Designing an antibody against a fungal Tudor domain protein

The surface this antibody covers combines loops and strands: a stretch near the target's N terminus, a strand bearing hydrophobic side chains, and a polar patch with both acidic and basic groups. The target is the hypervirulence associated protein TUDOR domain-containing protein from Dikarya, and the binder is an Fv.

Target sequence: MSSPKYMEGQKVEYHPIGGEHSSRTSTSTGKIIRVITEPDAAGSARVTVNASPHDPRYEIENDNTGKRSAVKEDNIERAIE

Starting design: VH: QVQLVQSGAEVKKPGSSVKVSCKASGGSLSYSPVSWVRQAPGQGLEWMGWIVQYFQKTNYAQKFQGRVIITADESSNTAYMELNSLKSEDTAVYYCAKNTHLTSRGPDSHSVFLLGIWGQGTMVTVSS VL: DIVLTQTPLSLPVSLGDQASISCRSSQSLVDSNGNNVLHWYLQKPGQSPKLLIYKASNRVSGVPDRFSGSGSGTDFTLKISRVEAEDLGVYFCSQSLQLFRYTFGAGTKLELK

Co-folded model of the target and the binder:
Amino acid sequence: MSSPKYMEGQKVEYHPIGGEHSSRTSTSTGKIIRVITEPDAAGSARVTVNASPHDPRYEIENDNTGKRSAVKEDNIERAIE
Amino acid sequence: QVQLVQSGAEVKKPGSSVKVSCKASGGSLSYSPVSWVRQAPGQGLEWMGWIVQYFQKTNYAQKFQGRVIITADESSNTAYMELNSLKSEDTAVYYCAKNTHLTSRGPDSHSVFLLGIWGQGTMVTVSS
Amino acid sequence: DIVLTQTPLSLPVSLGDQASISCRSSQSLVDSNGNNVLHWYLQKPGQSPKLLIYKASNRVSGVPDRFSGSGSGTDFTLKISRVEAEDLGVYFCSQSLQLFRYTFGAGTKLELK
């Protein structure tokens, strides 16, 4: 399914930096603030993400740092709440 | 900025049903819950349930399970609440409300979700 | 369900009085990030509720500093240092500890003597 799997407010385990291969980064936990399905600026750095309904981005607030990053769905390991 | 506009007031007889609409403008309802909350005259606020439009996923308060049906139509960006088998105690203003998140500055910087955007309310009167 | 108990249910005041409203929760409202997820709304006659205070003590932008929220865990207080006519209405506490399963206190009607 290429449509969004996660909704706003869900807590998730995810990779905040890098690609979808987790071997290069540890996971973090955070809260989904927005589901982004069209091109928009996202994250603390306000980077434009080229999102669509079939290739969404998730703006996630990191539980430890409070910083926001926008990640692809493949960078989310699982919902934890 | 998102605004929620609800359908007009209704007068109903006991035993009938009511369906209240809640149309969003200025943003999509697709991926976040829309809640329905009611308030009987002179009483407090009572959460009834929510829907996430995209997933067509609902959650109902136990008190209303079996009598309430919450739906949403993606093409019209509208949520609906239908309450069946109406009784006089169902006389209330019915609100739709959308989740928003708020971030505080300083050491408690983590965001919280709450009901931040409310429709104007729909009075439903149930009388014989 | 988390039960919120507000006291008093009616609070008659004169303009200029200090007002104090209590909200007690049946369980701790501290989330996994250490935040107290207790919020205060004001509902003026004929209007929908409007958010005043979130996370126990954070004023929404535009809310006057005569409003202050305090408390933690299960016991929370909203204070108005000098009541003005525009402050009259019904105050509700609300919790958002459980994702999207909100509950509300019964409300406190702030009204003129």

All structures and outcomes here are computed predictions, not measurements. Numbering runs sequentially along each chain. Binder residues carry VH or VL, and bare residue names belong to the target. Each candidate is compared with the baseline, the best design so far.

Is the candidate with VH H101K and VH G106S worse at binding than the baseline? Yes, it is predicted to be worse. VH H101 rests against I33, while VH G106 has no stable contact. The candidate yields no reliable pose, so we cannot tell which substitution is responsible.

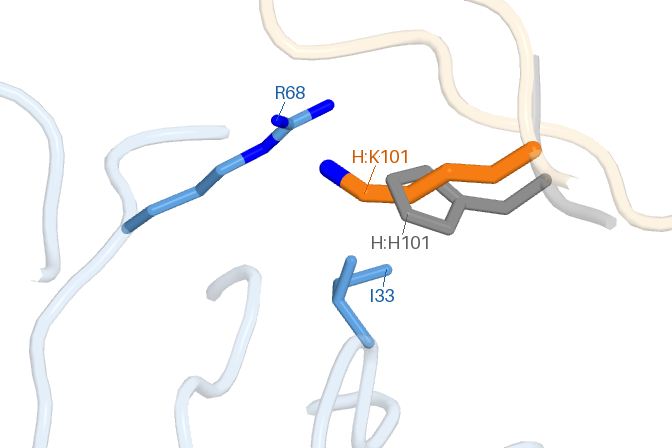
VH H101K near target I33 and R68, with the old side chain gray, the new one orange and target residues blue. The close-ups each come from a single predicted structure, whose polar contacts are dashed; only those that persist from model to model count as bonds in the text.

Do VH F113Y and VL N33L strengthen binding? No, predicted binding stays about the same. The tyrosine at VH 113 keeps E8, G9 and K31 but leaves I33, and the VL leucine settles against D63. Elsewhere, hydrogen bonds to R68 and K11 disappear and one to the S3 backbone forms.

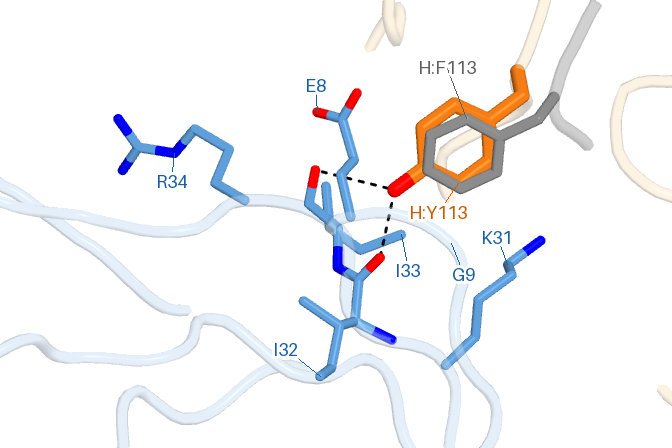
VH F113Y near target E8, G9, K31 and I33.

Do VH F113P, VL N33D and VL L99I weaken or strengthen the grip? They weaken it in the prediction, and no dependable pose emerges. Proline removes an aromatic ring that touches four target residues, which may be costly. But aspartate also puts negative charge near D63, and isoleucine reshapes the side chain lying on G9.

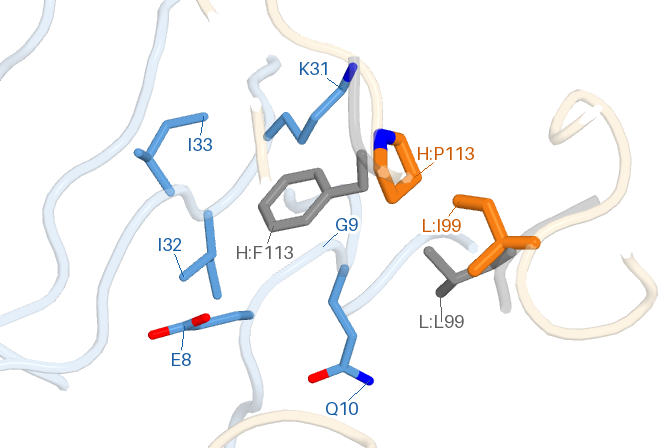
VH F113P and VL L99I laid onto the baseline pose, near target E8, G9, Q10 and I33.

Does the candidate with VH F55N, VL S32G and VL F100Y retain less affinity? Yes, far less is predicted, and its placement is uncertain. Three contacts are disturbed together: VH F55 on P4, K5 and Y6, the VL S32 hydrogen bond to K11, and VL F100 on M7. Making both phenylalanine sites more polar may suit their packing roles poorly.

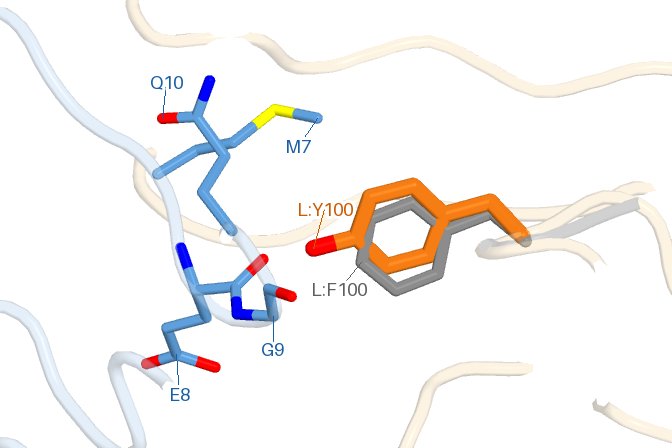
VL F100Y laid onto the baseline pose, near target M7 through Q10.

How do VH N99E, VH H110R and VL V30L rate: better, worse or equivalent? Equivalent, as modelled. VH H110 packs against D63 and bonds to its backbone; arginine bonds to the backbones of both D63 and N64 and lies against G66. The glutamate only grazes E8, and VL 30 still makes no lasting contact. The longer reach brings no net gain in this combination.

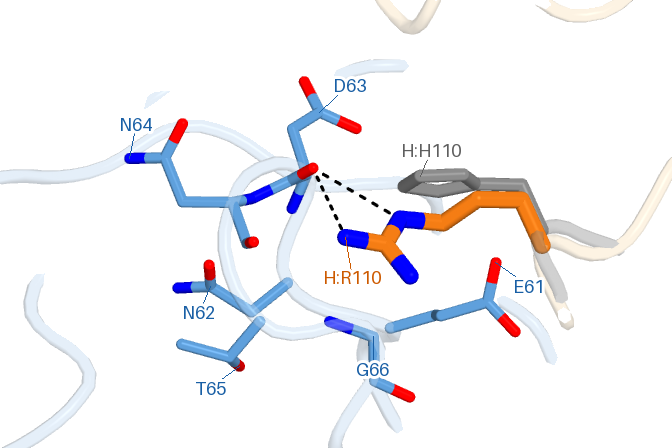
VH H110R along the target segment from E61 to G66.

Is the candidate with VH F55W and VH H110D a poorer binder? Yes, it is predicted to be far poorer, with no trustworthy pose. Tryptophan may be too bulky beside P4, K5 and Y6, and aspartate may be repelled by D63 and E61. Either could account for the loss.

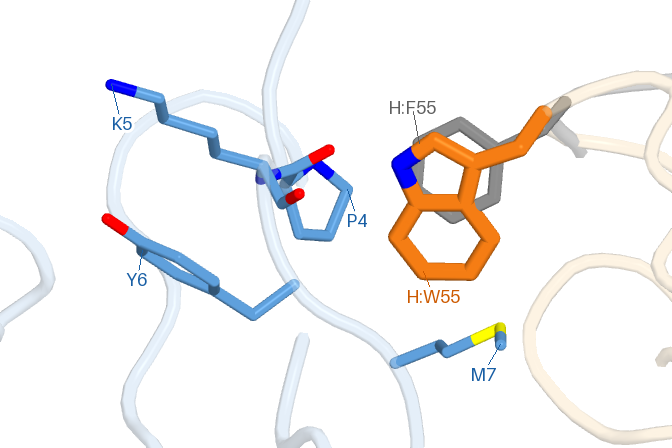
VH F55W beside target P4, K5, Y6 and M7.

Do VH S32N and VH F55Y tighten binding? No, computed binding is about level. Asparagine hydrogen-bonds to E8, where serine simply packs. Tyrosine keeps P4 and K5, adds M7 and bonds to the Y6 backbone. A ring close to phenylalanine's size seems acceptable here, though the new bonds yield no advantage.

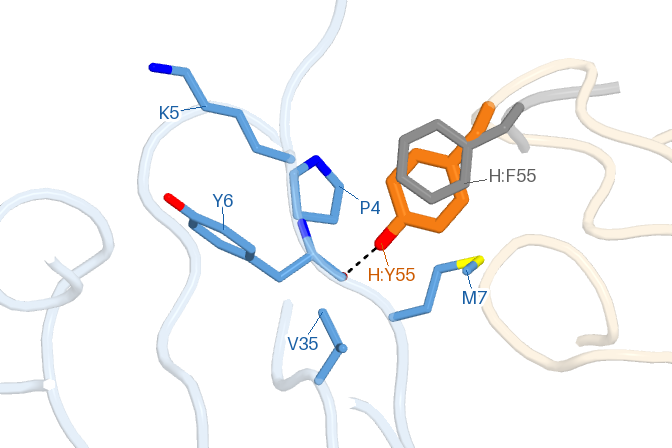
VH F55Y near target P4 through M7 and V35.

What do VH S32Y and VH S111P do to the grip? They are predicted to loosen it, and the pose becomes uncertain. VH S111 bonds to K31 and E61 through its backbone and to E61 and R68 through its hydroxyl. Proline has neither that hydroxyl nor a backbone NH, a plausible cost, although tyrosine may also crowd E8.

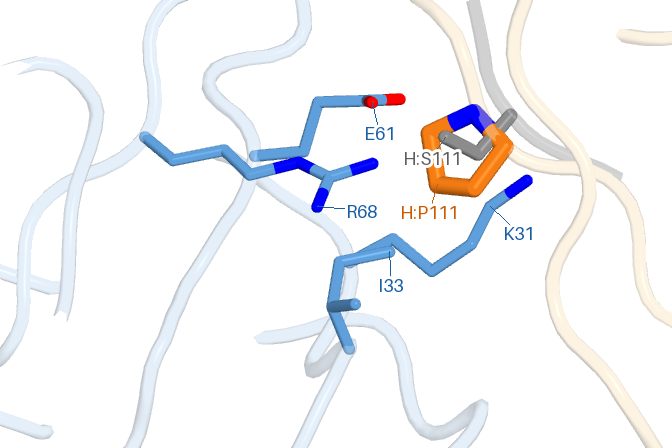
VH S111P laid onto the baseline pose, near target K31, E61 and R68.

Does the candidate with VH Y54H and VH D108G retain less affinity? No, it is predicted to hold more, and it becomes the baseline. VH Y54 bonds to S3 and packs against S3 and P4, whereas histidine only brushes them. VH 108 has no steady contact before or after. The contacts do not explain this gain.

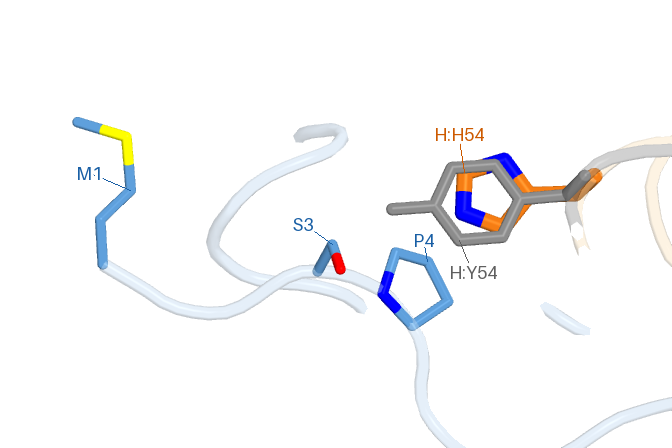
VH Y54H near target M1, S3 and P4.

Do VH S32D and VH H101I make a better, worse or equivalent binder? A far worse one, by prediction, with no reliable pose. Aspartate beside E8 brings like charges together, and isoleucine replaces the flat ring on I33 with a branched group. Their effects cannot be separated.

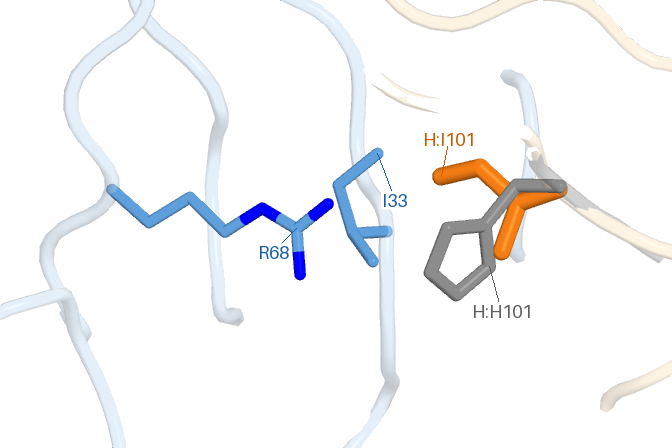
VH H101I laid onto the baseline pose, near target I33 and R68.

Is the candidate with VH S32L and VH F113Y worse at binding? No, the two designs are predicted to be comparable, although the pose shifts. Leucine hardly reaches E8, and tyrosine bonds to E8 while leaving G9, K31 and I33. VH Y31 loses V35 and its E8 backbone bond, and VH H101 loses I33. New contacts from VH H54 and VH F55 at the target's N terminus may compensate.

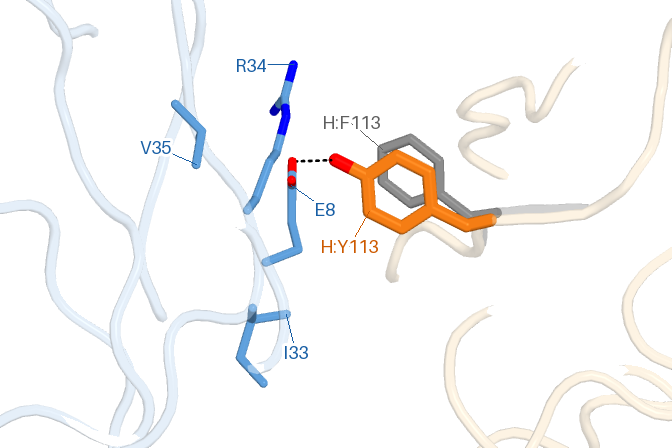
VH F113Y, with the old binder laid onto the new pose, near target E8, I33 and V35.

Do VH H101R, VH H110R and VH V112F strengthen binding? No, predicted binding gets weaker. Arginine at VH 101 still meets I33, arginine at VH 110 again reaches the D63 and N64 backbones, and phenylalanine skims K31 as valine does. The VL S32 bond to K11 goes, but the contacts give no clear cause.

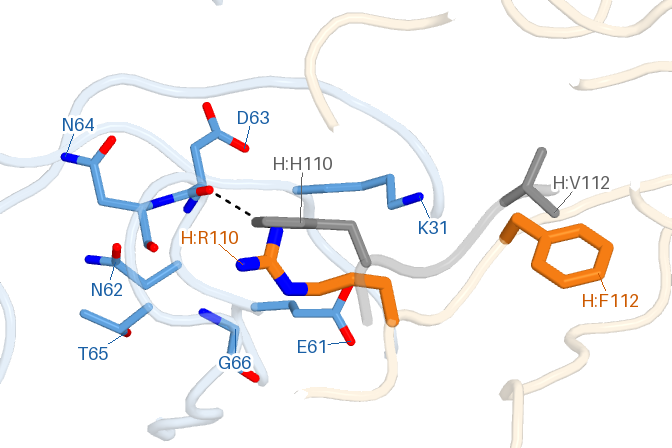
VH H110R and VH V112F near target K31 and E61 through G66.

Do VH Y31H, VH F55V and VH S111M weaken or strengthen the grip? They weaken it greatly in the model, leaving no convincing pose. The ring on P4, V35 and T37 shrinks, the ring along P4 through M7 vanishes, and the hydroxyl serving E61 and R68 is removed. Any of these could matter.

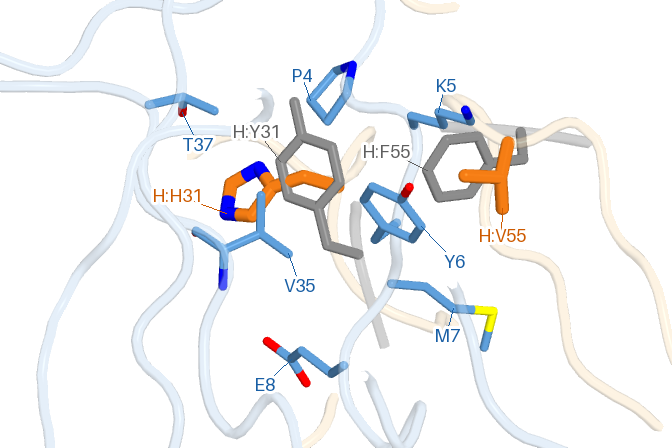
VH Y31H and VH F55V near target P4 through E8, V35 and T37.

Does the candidate with VH S32T and VL N33A retain less affinity? No, it is expected to hold more, and both substitutions carry forward. Threonine keeps the contact with E8, and alanine packs against D63, which asparagine only grazes. VH Y31 gains packing on E8 and VL L99 on E81, while VH H110 loses D63 and VL S32 loses K11. Closer packing may outweigh the lost hydrogen bonds.

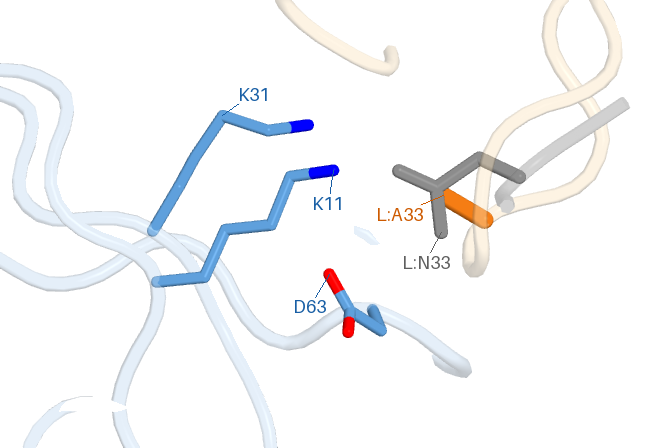
VL N33A near target K11, K31 and D63.

Where do VH P33I and VH S111N leave the binder: better, worse or equivalent? Far worse in the prediction, and without a dependable pose. VH P33 scarcely touches E8, though replacing proline could reshape its loop. Asparagine can hydrogen-bond, but may not fit serine's place by E61 and R68. Every candidate replacing VH S111 has fallen back, always with other substitutions present.

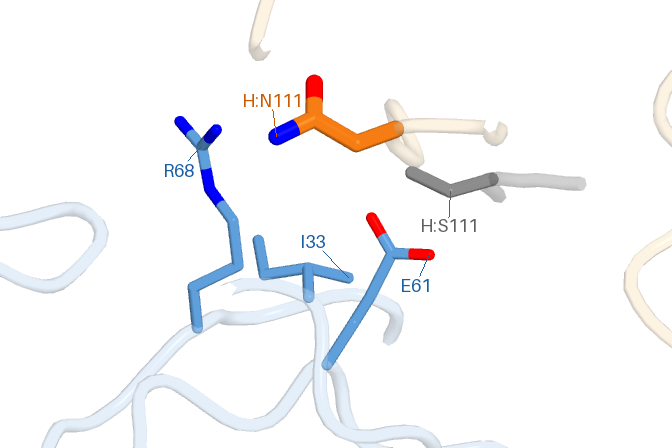
VH S111N near target I33, E61 and R68.

Is the candidate with VH P33A, VH Q53M and VH H110K worse at binding? No, it is predicted to be better, and it becomes the baseline. Neither alanine nor methionine makes steady contact. VH H110 now only brushes E61, whereas lysine bonds to the D63 and N64 backbones and packs on G66. VH T32 also gains a bond to the E8 backbone, and VH F113 reaches I32. Lysine plausibly suits this acidic loop, but arginine makes similar contacts in candidates that do not improve, so the credit stays with the trio.

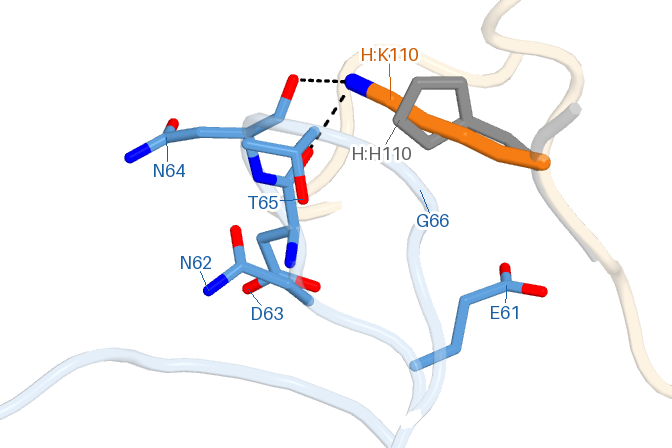
VH H110K along the target segment from E61 to G66.

Do VL D31H and VL F100S strengthen binding? No, predicted binding gets much weaker. Histidine bonds to K11, which aspartate only grazes, but serine gives up the packing on M7. Contacts from VH Y31 and VH T32 to E8, and from VH F113 to I32, also slip. Losing the ring may unsettle the wider interface.

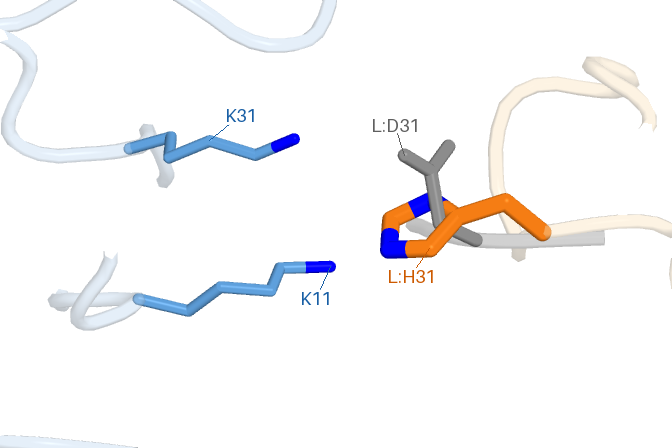
VL D31H near target K11 and K31.

Do VH Y31L and VL F100L loosen or tighten the grip? They are predicted to loosen it greatly. Leucine at VH 31 keeps only V35, losing P4, T37 and E8, backbone bond included. Leucine at VL 100 still touches M7, while VH T32 loses E8 and VH F55 loses K5. The tyrosine's broad ring appears hard to replace, though the VL substitution may contribute.

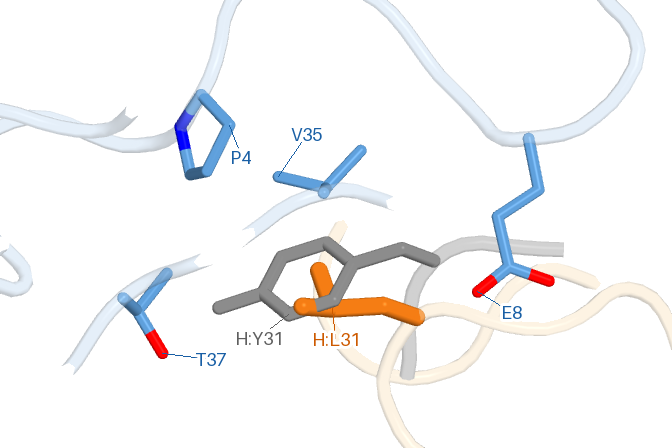
VH Y31L near target P4, E8, V35 and T37.

The best design carries VH S32T, VH P33A, VH Q53M, VH Y54H, VH D108G, VH H110K and VL N33A. It is predicted to bind far better than the start, with a confidently modelled interface.

Final design: VH: QVQLVQSGAEVKKPGSSVKVSCKASGGSLSYTAVSWVRQAPGQGLEWMGWIVMHFQKTNYAQKFQGRVIITADESSNTAYMELNSLKSEDTAVYYCAKNTHLTSRGPGSKSVFLLGIWGQGTMVTVSS VL: DIVLTQTPLSLPVSLGDQASISCRSSQSLVDSAGNNVLHWYLQKPGQSPKLLIYKASNRVSGVPDRFSGSGSGTDFTLKISRVEAEDLGVYFCSQSLQLFRYTFGAGTKLELK

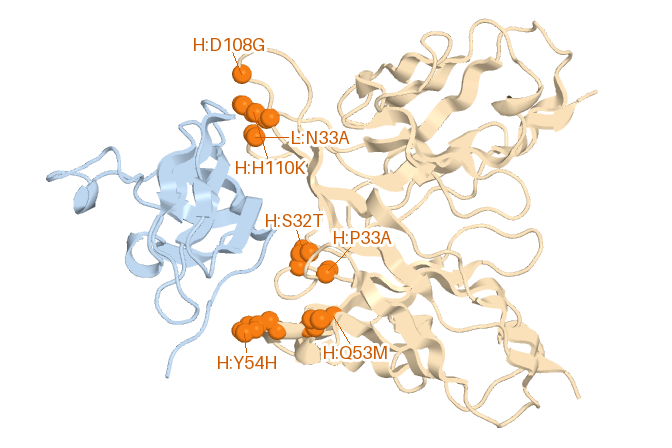
The whole final complex, with the target pale blue, the binder pale orange and side chains that differ from the start as orange spheres.

So what does this target want? Since substitutions always come in groups, the preferences are inferences. The predictions favor aromatic rings across the N-terminal stretch and the strand around I33: VH Y31 on P4, E8, V35 and T37, VH F55 along P4 through M7, VL F100 on M7, and VH F113 between E8, G9 and K31 through I33. Tyrosine appears tolerable at VH 55 and VH 113. They also favor keeping VH H101 on I33 and threonine at VH 32 beside E8.

On the polar patch, they favor serine at VH 111 for K31, E61 and R68, with VH T103 also bonding to R68, lysine at VH 110 for the D63 and N64 backbones, and a small alanine at VL 33 against D63. They disfavor trading the interface's aromatic rings for small or aliphatic side chains, replacing VH S111, and placing aspartate at VH 32, VH 110 or VL 33, next to the target's own acidic residues.